A nanobody against a PapB/FocB family regulator

The surface this nanobody covers is a helical face rich in lysine and arginine, together with part of the target's N-terminal segment. The target is a PapB/FocB family transcriptional regulator of fimbrial expression from Enterobacteriaceae.

Target sequence: MSSLLNGGKMFLHLRPGEVSDEMFYSLIDLSSIRSEKVVNALRDHFVESKRRVDVCSKYNVNPGYLSIKIKELQGINSKAINYYQHYNQKMGVTKIS

Starting nanobody: EVQLQESGGGLVQAGGSLRLSCAASGSTISTYEMGWYRQAPGKQREVVAVIDNFDSPSYVDSVKGRFTISRDNAKNTVYLQMNSLKPEDTAVYYCNVEDLDDPGDEEWGKGTLVTVSS

Structure prediction before any mutation:
């Protein structure tokens, strides 16, 4: 059976549970997100694979607001990947030794 | 299988208003998060507003107080009322539907152009 949503997932999409602390806090540093409770909710979602409804309840964060911030981090991730691909092509950080 | 069709875009003077519509077909949208995104020339697509499956809206700071997202489940349609438009709001606006339980399982509309003249 097809899913109710017939979209292909983009390989540039951050998946909950597949984000390290290092990746997460790097994205936060590139963002304007500073609220401790929002950062903690986002971390639990991306790093610990907690569901959005659970993190919103735990940290008292509005679900729609969290959704906006998740999407903002996804956008930053896409920009960072795009930049790195061009940097790598131009600068060649990996050299044959 | 869900198909989204935006309408309502056009040319408007700064300070004016437009109402965008996003009609969904192929499945009901009442259990999904709906959103409006926009892509300005030379920029990446960015979120503008979302409305969750409990009809609770949320907005990016740049449009708060000017834009209103709403949903009419009987018509399977999502709206974006845009007031006090600025030239900076010029973009192609896209409707989006996402399954909150399966991040990345989403569909997009084709987009509708909004041009705000100074």
């Amino acid at each position: 059976m097809s899913s109710l949503l017939n979209g292909g997932k983009m390989f540039l999409h951050l998946r909950p549970g597949e984000v390290s602390d290092e990746m997460f806090y790097s994205l936060i540093d590139l963002s304007s997100i500073r609220s401790e409770k929002v950062v903690n909710a986002l971390r639990d979602h991306f790093v610990e694979s907690k569901r959005r409804v659970d993190v919103c309840s735990k940290y008292n964060v509005n679900p729609g607001y969290l959704s906006i911030k998740i999407k903002e981090l996804q956008g930053i991730n896409s920009k960072a990947i795009n930049y790195y691909q061009h940097y790598n092509q131009k600068m060649g950080v990996t050299k044959i030794s | 299988e869900v198909q989204l069709q935006e309408s309502g875009g056009g040319l408007v003077q700064a300070g004016g208003s437009l109402r965008l519509s996003c009609a969904a077909s192929g499945s009901t949208i009442s259990t999904y998060e709906m959103g409006w995104y926009r892509q300005a020339p030379g920029k990446q697509r960015e979120v503008v507003a979302v409305i969750d499956n409990f009809d609770s809206p949320s907005y990016v700071d740049s449009v708060k107080g000017r834009f209103t997202i709403s949903r009419d489940n009987a018509k399977n349609t999502v709206y974006l009322q845009m007031n006090s438009l600025k030239p900076e709001d010029t973009a192609v606006y896209y409707c989006n539907v996402e399954d909150l339980d399966d991040p990345g399982d989403e569909e997009w509309g084709k987009g509708t152009l909004v041009t705000v003249s100074s």

All structures and outcomes here are computed predictions about the interface, and none is measured. Numbering runs sequentially along each chain, without an antibody scheme. Replacements are always in the nanobody, and each variant is built on and compared with the incumbent, the best design so far.

The first variant combines V50T and E98H. V50, in CDR2, rests against the target's G64, I68 and K71, while E98, in CDR3, forms a salt bridge with K71. Predicted binding moves downward. No reliable pose emerges; losing the charge pair is a plausible cause, but the two replacements cannot be separated.

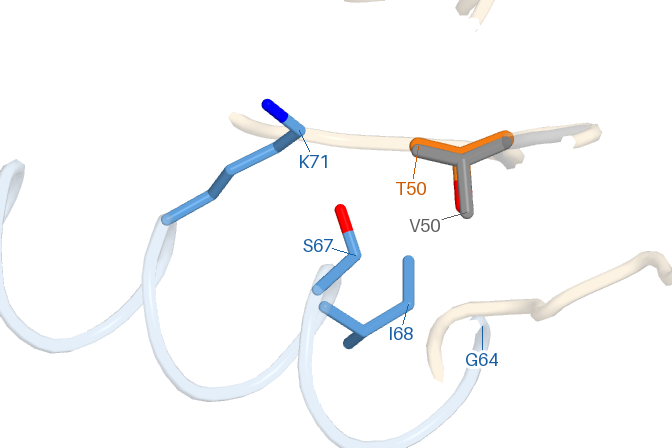
V50T laid onto the incumbent's pose near G64, S67, I68 and K71, with the old side chain gray, the new one orange and target residues blue. Each close-up shows one of several predicted models, with close polar atoms joined by dashes; only those that persist from model to model count as bonds in the text.

Next come E33H and E106V. E33, in CDR1, bridges to the target's R52 and K71 and hydrogen bonds to S67; E106, in CDR3, only grazes L5. With these applied, binding is expected to be reduced. The complex is too uncertain to read, though a mostly neutral histidine would be a poor substitute between two positive charges.

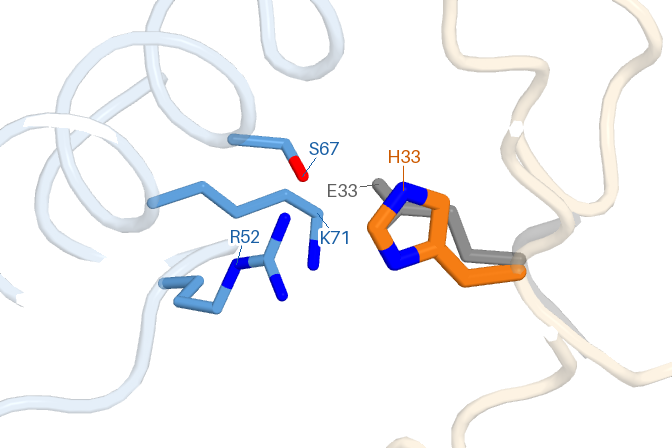
E33H laid onto the incumbent's pose, with target R52, S67 and K71.

D102Y and G104T both alter CDR3, where D102 pairs with the target's K9 and G104 just reaches it. The modelled consequence is that binding worsens. There is no dependable pose, and either the lost charge or a changed loop shape could be responsible.

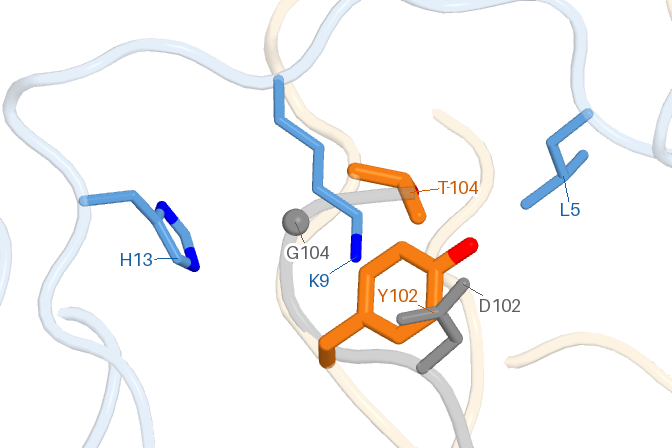
D102Y and G104T laid onto the incumbent's pose, with target L5, K9 and H13.

S58G removes a CDR2 side chain that hydrogen bonds to the target's N62 and the backbone of Y65, and lies against G64. Predicted binding improves greatly. The glycine only brushes G64, Y65 and I68, but the nanobody's S56 gains a hydrogen bond to the G64 backbone. I infer that a comfortable fit against this helix is worth more than the serine's bonds. S58G is carried forward.

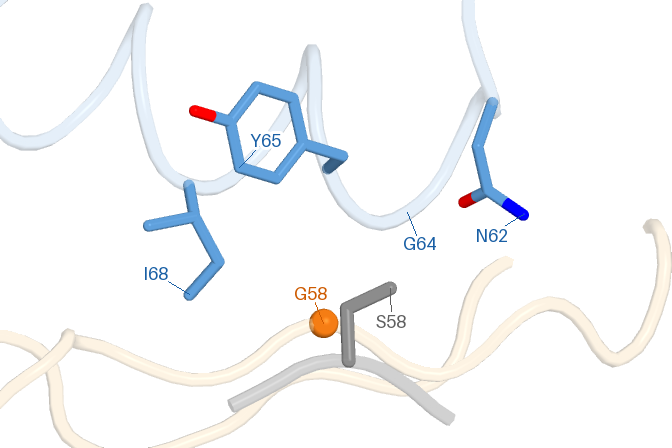
S58G beside target N62, G64, Y65 and I68.

M34P, at a CDR1 position with no consistent target contact, comes with G58S, which returns serine to that lightly touching site. The predicted direction is steeply downward, and no trustworthy pose remains. Undoing the glycine probably costs something, and proline may also disturb the strand beneath CDR1.

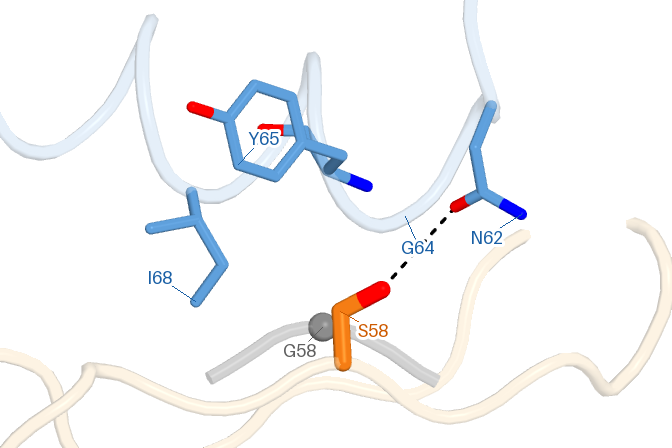
G58S with target N62, G64, Y65 and I68.

Y59L changes a CDR2 residue that skims the target's I68, and L100I changes a CDR3 residue lying against R52. With both applied, modelled binding is maintained. The new side chains keep the same contacts, suggesting that neither site demands an exact shape. The incumbent stays.

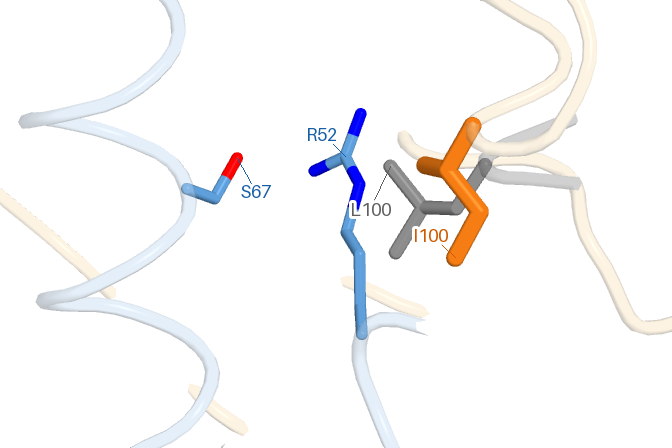
L100I near target R52 and S67.

D52S replaces a CDR2 aspartate in marginal contact with the target's P63. The calculation has binding holding level. Serine touches P63 just as lightly, and although the nanobody's V60 loses its packing on I68, the aspartate's charge seems dispensable. The replacement is not kept.

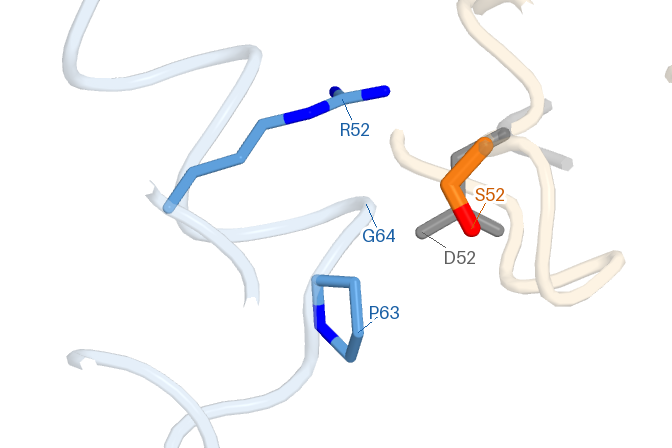
D52S near target R52, P63 and G64.

F54Y alters a CDR2 residue with no regular target contact, while E98W replaces a partner of the target's K71. Predicted binding worsens sharply. No pose is credible. I suspect the tryptophan, which trades a salt bridge for bulk, though this pair does not isolate it.

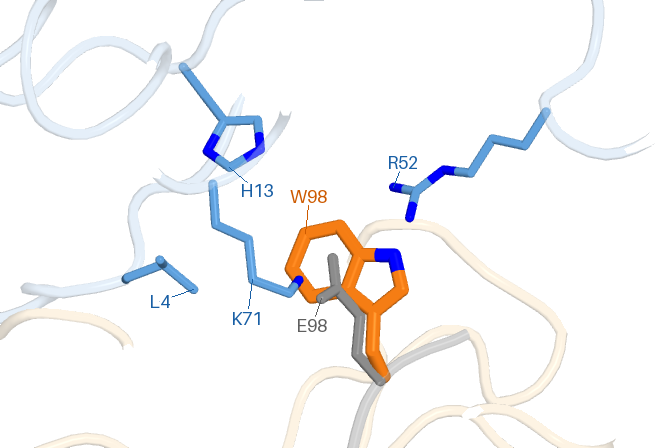
E98W laid onto the incumbent's pose, with target L4, H13, R52 and K71.

S56V and L100D follow. S56, in CDR2, hydrogen bonds to the target's N62 and G64 backbone and sits on P63; L100 leans on R52. Predicted binding moves in neither direction. Valine keeps only the P63 contact, while aspartate packs against R52 and adds a backbone hydrogen bond to it. A loss and a gain may cancel, or both may be minor. Neither is retained.

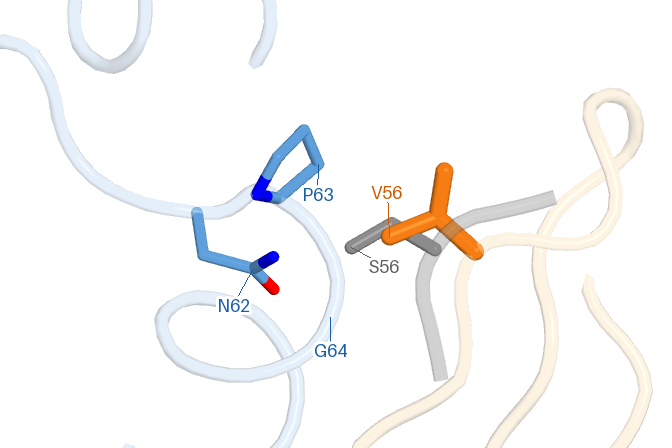
S56V beside target N62, P63 and G64.

G58S returns, now with L100P, changing the light contact with the target's G64, Y65 and I68 and the packing on R52. Binding is expected to be much reduced. The pose is unresolved, and proline's constraint on CDR3 may add to the serine's cost.

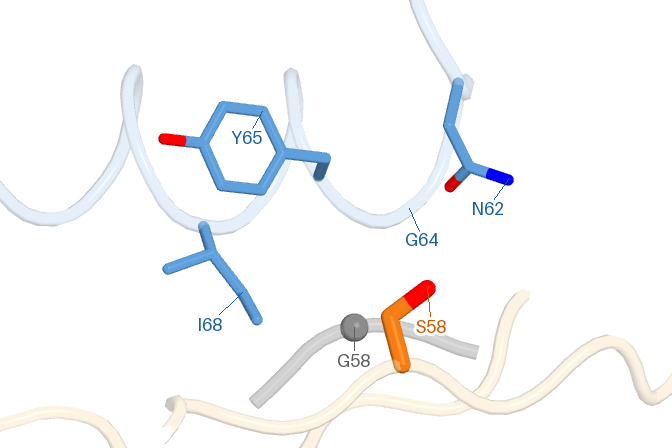
G58S against target N62, G64, Y65 and I68.

G58N and L100E put asparagine beside that same helix and glutamate in place of the leucine on the target's R52. In the model, binding worsens markedly. Without a convincing pose, crowding at 58 is only a guess, and the glutamate cannot be judged separately.

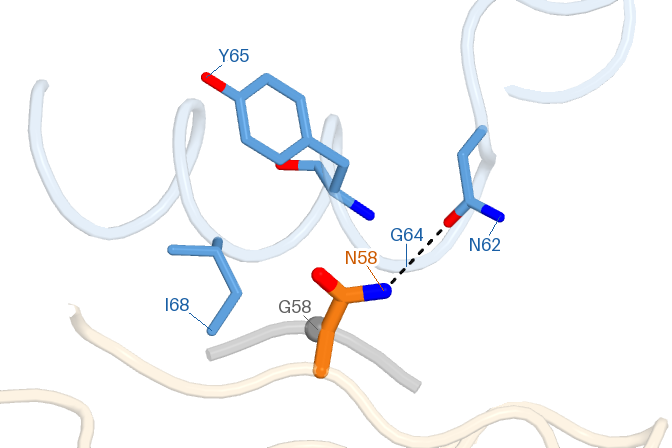
G58N with target N62, G64, Y65 and I68.

E98K, alone, reverses the charge of a residue paired with the target's K71. Predicted binding worsens greatly, and the nanobody finds no settled placement. Here the attribution is clean. Lysine facing lysine should repel, and loss of the salt bridge would also fit the histidine and tryptophan variants.

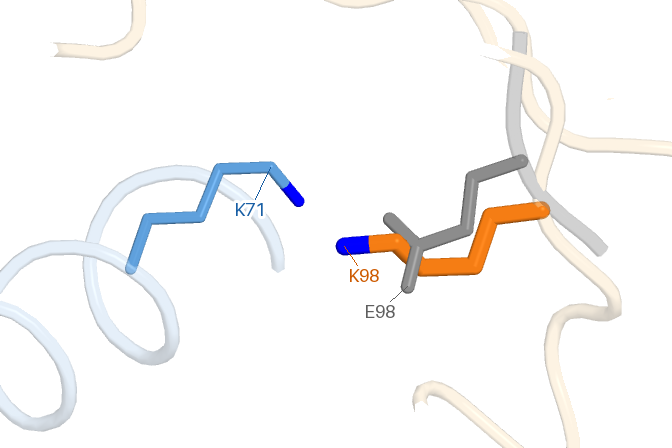
E98K facing target K71.

Y59E puts an acid where tyrosine skims the target's I68. The computed direction for binding is downward. Glutamate makes the same faint contact, so the contacts do not explain the drop.

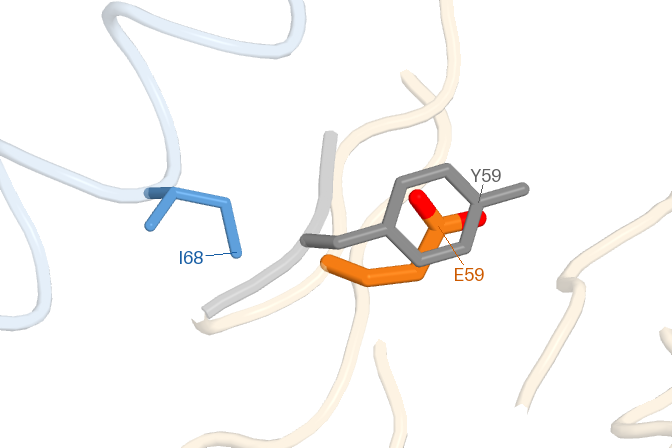
Y59E near target I68.

G58F and L100I place an aromatic ring where glycine brushes the target's G64, Y65 and I68, and an isomer of leucine at R52. With these applied, predicted binding is severely reduced. No clear pose survives. Since L100I was tolerated earlier, the ring's bulk is the likelier cause.

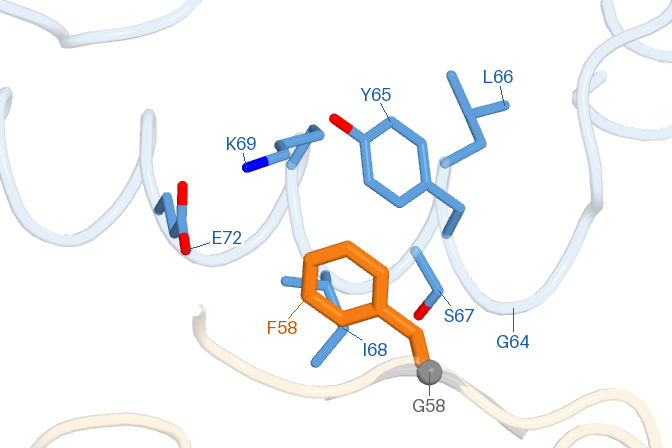
G58F laid onto the incumbent's pose, with target G64, Y65, I68 and K69.

L100I is next paired with G104W. In the incumbent, L100 rests on the target's R52 and G104 just reaches S2. The modelled consequence is that binding improves. The pose shifts: isoleucine stays on R52, and tryptophan packs against the target's L12, H13 and R15. The nanobody also gains hydrogen bonds from Q44 to the G75 backbone and from E106 to H13. The broad indole surface probably helps, although it is never tested alone. Both replacements are carried forward.

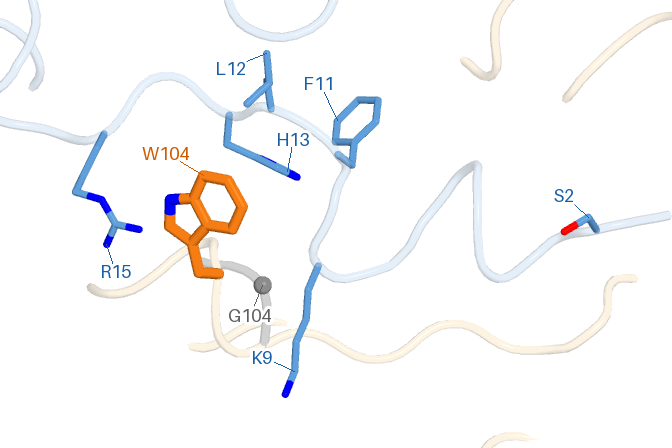
G104W with target F11, L12, H13 and R15.

G58L, by itself, adds a branched side chain where glycine grazes the target's G64, Y65 and I68. Predicted binding worsens drastically, with no reliable pose. Taken with the gain on removing serine, this suggests that the site has little room for a side chain.

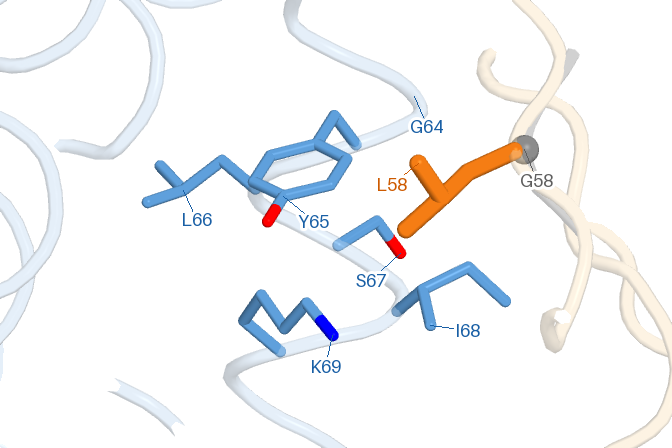
G58L laid onto the incumbent's pose, with target G64, Y65, I68 and K69.

I100T and P103Y change CDR3 where isoleucine packs on the target's R52 and proline lightly meets H13 and L14. Predicted binding heads downward. Tyrosine reaches P16, H45 and R52, but threonine hardly touches R52, and the nanobody's E106 loses its bond to H13. The new packing apparently fails to repay those losses, or the loop misses its proline.

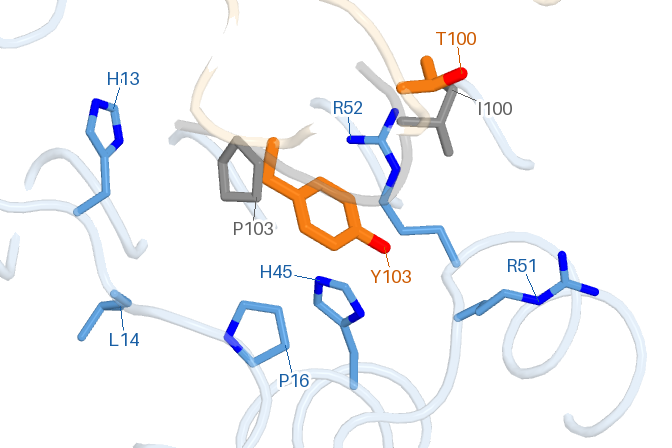
P103Y and I100T among target H13, L14, P16, H45, R51 and R52.

G58D comes with D101M, replacing the glycine beside the target's G64, Y65 and I68 and a CDR3 aspartate that lies against R51. Binding is expected to be strongly reduced. The pose is indeterminate; crowding at 58 could suffice, though removing an acid beside arginine may contribute.

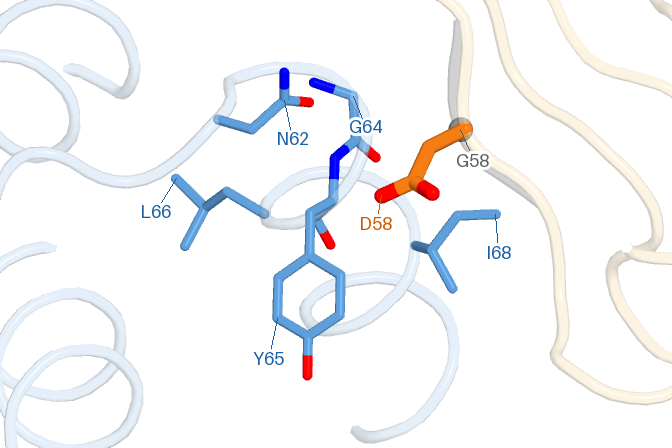
G58D with target N62, G64, Y65 and I68.

V50T and I100E alter the valine on the target's I68 and K71 and the isoleucine on R52. The prediction is that binding improves. Threonine stays against K71 and hydrogen bonds to S67, while glutamate packs on R52 and makes a backbone hydrogen bond with it. The nanobody's D101 and W104 gain bonds to the backbones of R52 and H13, respectively, and E106 packs on H13; Y37 loses its packing on K71, and S56 its bond to G64. Polar groups seem to suit this patch, but the credit is shared. Both residues appeared in poorer variants, where their companions E98H and G58N now look the likelier causes. Both are kept.

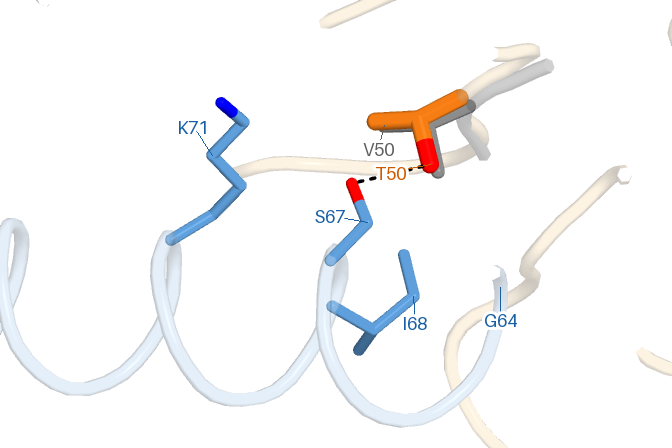
V50T with target G64, S67, I68 and K71.

This design is the best overall, with a confidently modelled interface and far better predicted binding than the start. Its net replacements are V50T, S58G, L100E and G104W.

Final nanobody: EVQLQESGGGLVQAGGSLRLSCAASGSTISTYEMGWYRQAPGKQREVVATIDNFDSPGYVDSVKGRFTISRDNAKNTVYLQMNSLKPEDTAVYYCNVEDEDDPWDEEWGKGTLVTVSS

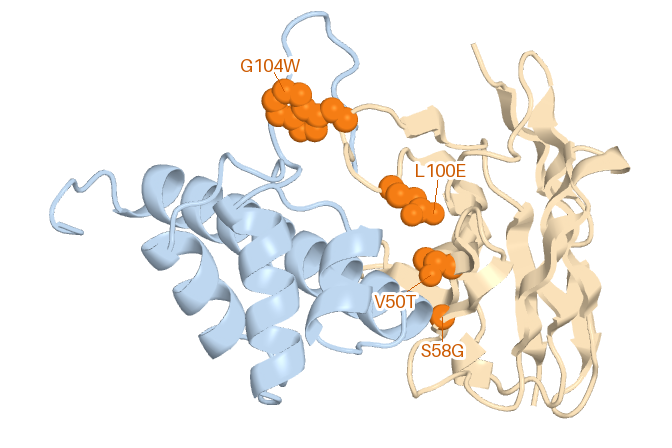
The final complex, with the target pale blue, the nanobody pale orange and side chains differing from the start as orange spheres.

The predictions favor a binder that meets this target's positive charges with acids: E33 between the target's R52 and K71, E98 on K71, and D102 on R15. The evidence is firmest for E98, since the other two were only changed in pairs. They favor glycine at nanobody position 58, against the target's helix around G64, and a large aromatic at 104 on the target's F11, H13 and R15, with P103 beside it and E106 bonded to H13. Position 50 suits a small hydroxyl-bearing side chain facing the target's S67, and position 100 accepts either aliphatic or acidic residues that stay packed on R52. The nanobody's Q44, V47 and V60 supply framework contacts, and D101 sits on the target's R51. What the predictions discourage is any of the tested side chains at 58, loss or reversal of the charge at 98, glutamate at 59 and, less certainly, new prolines at 34 or 100.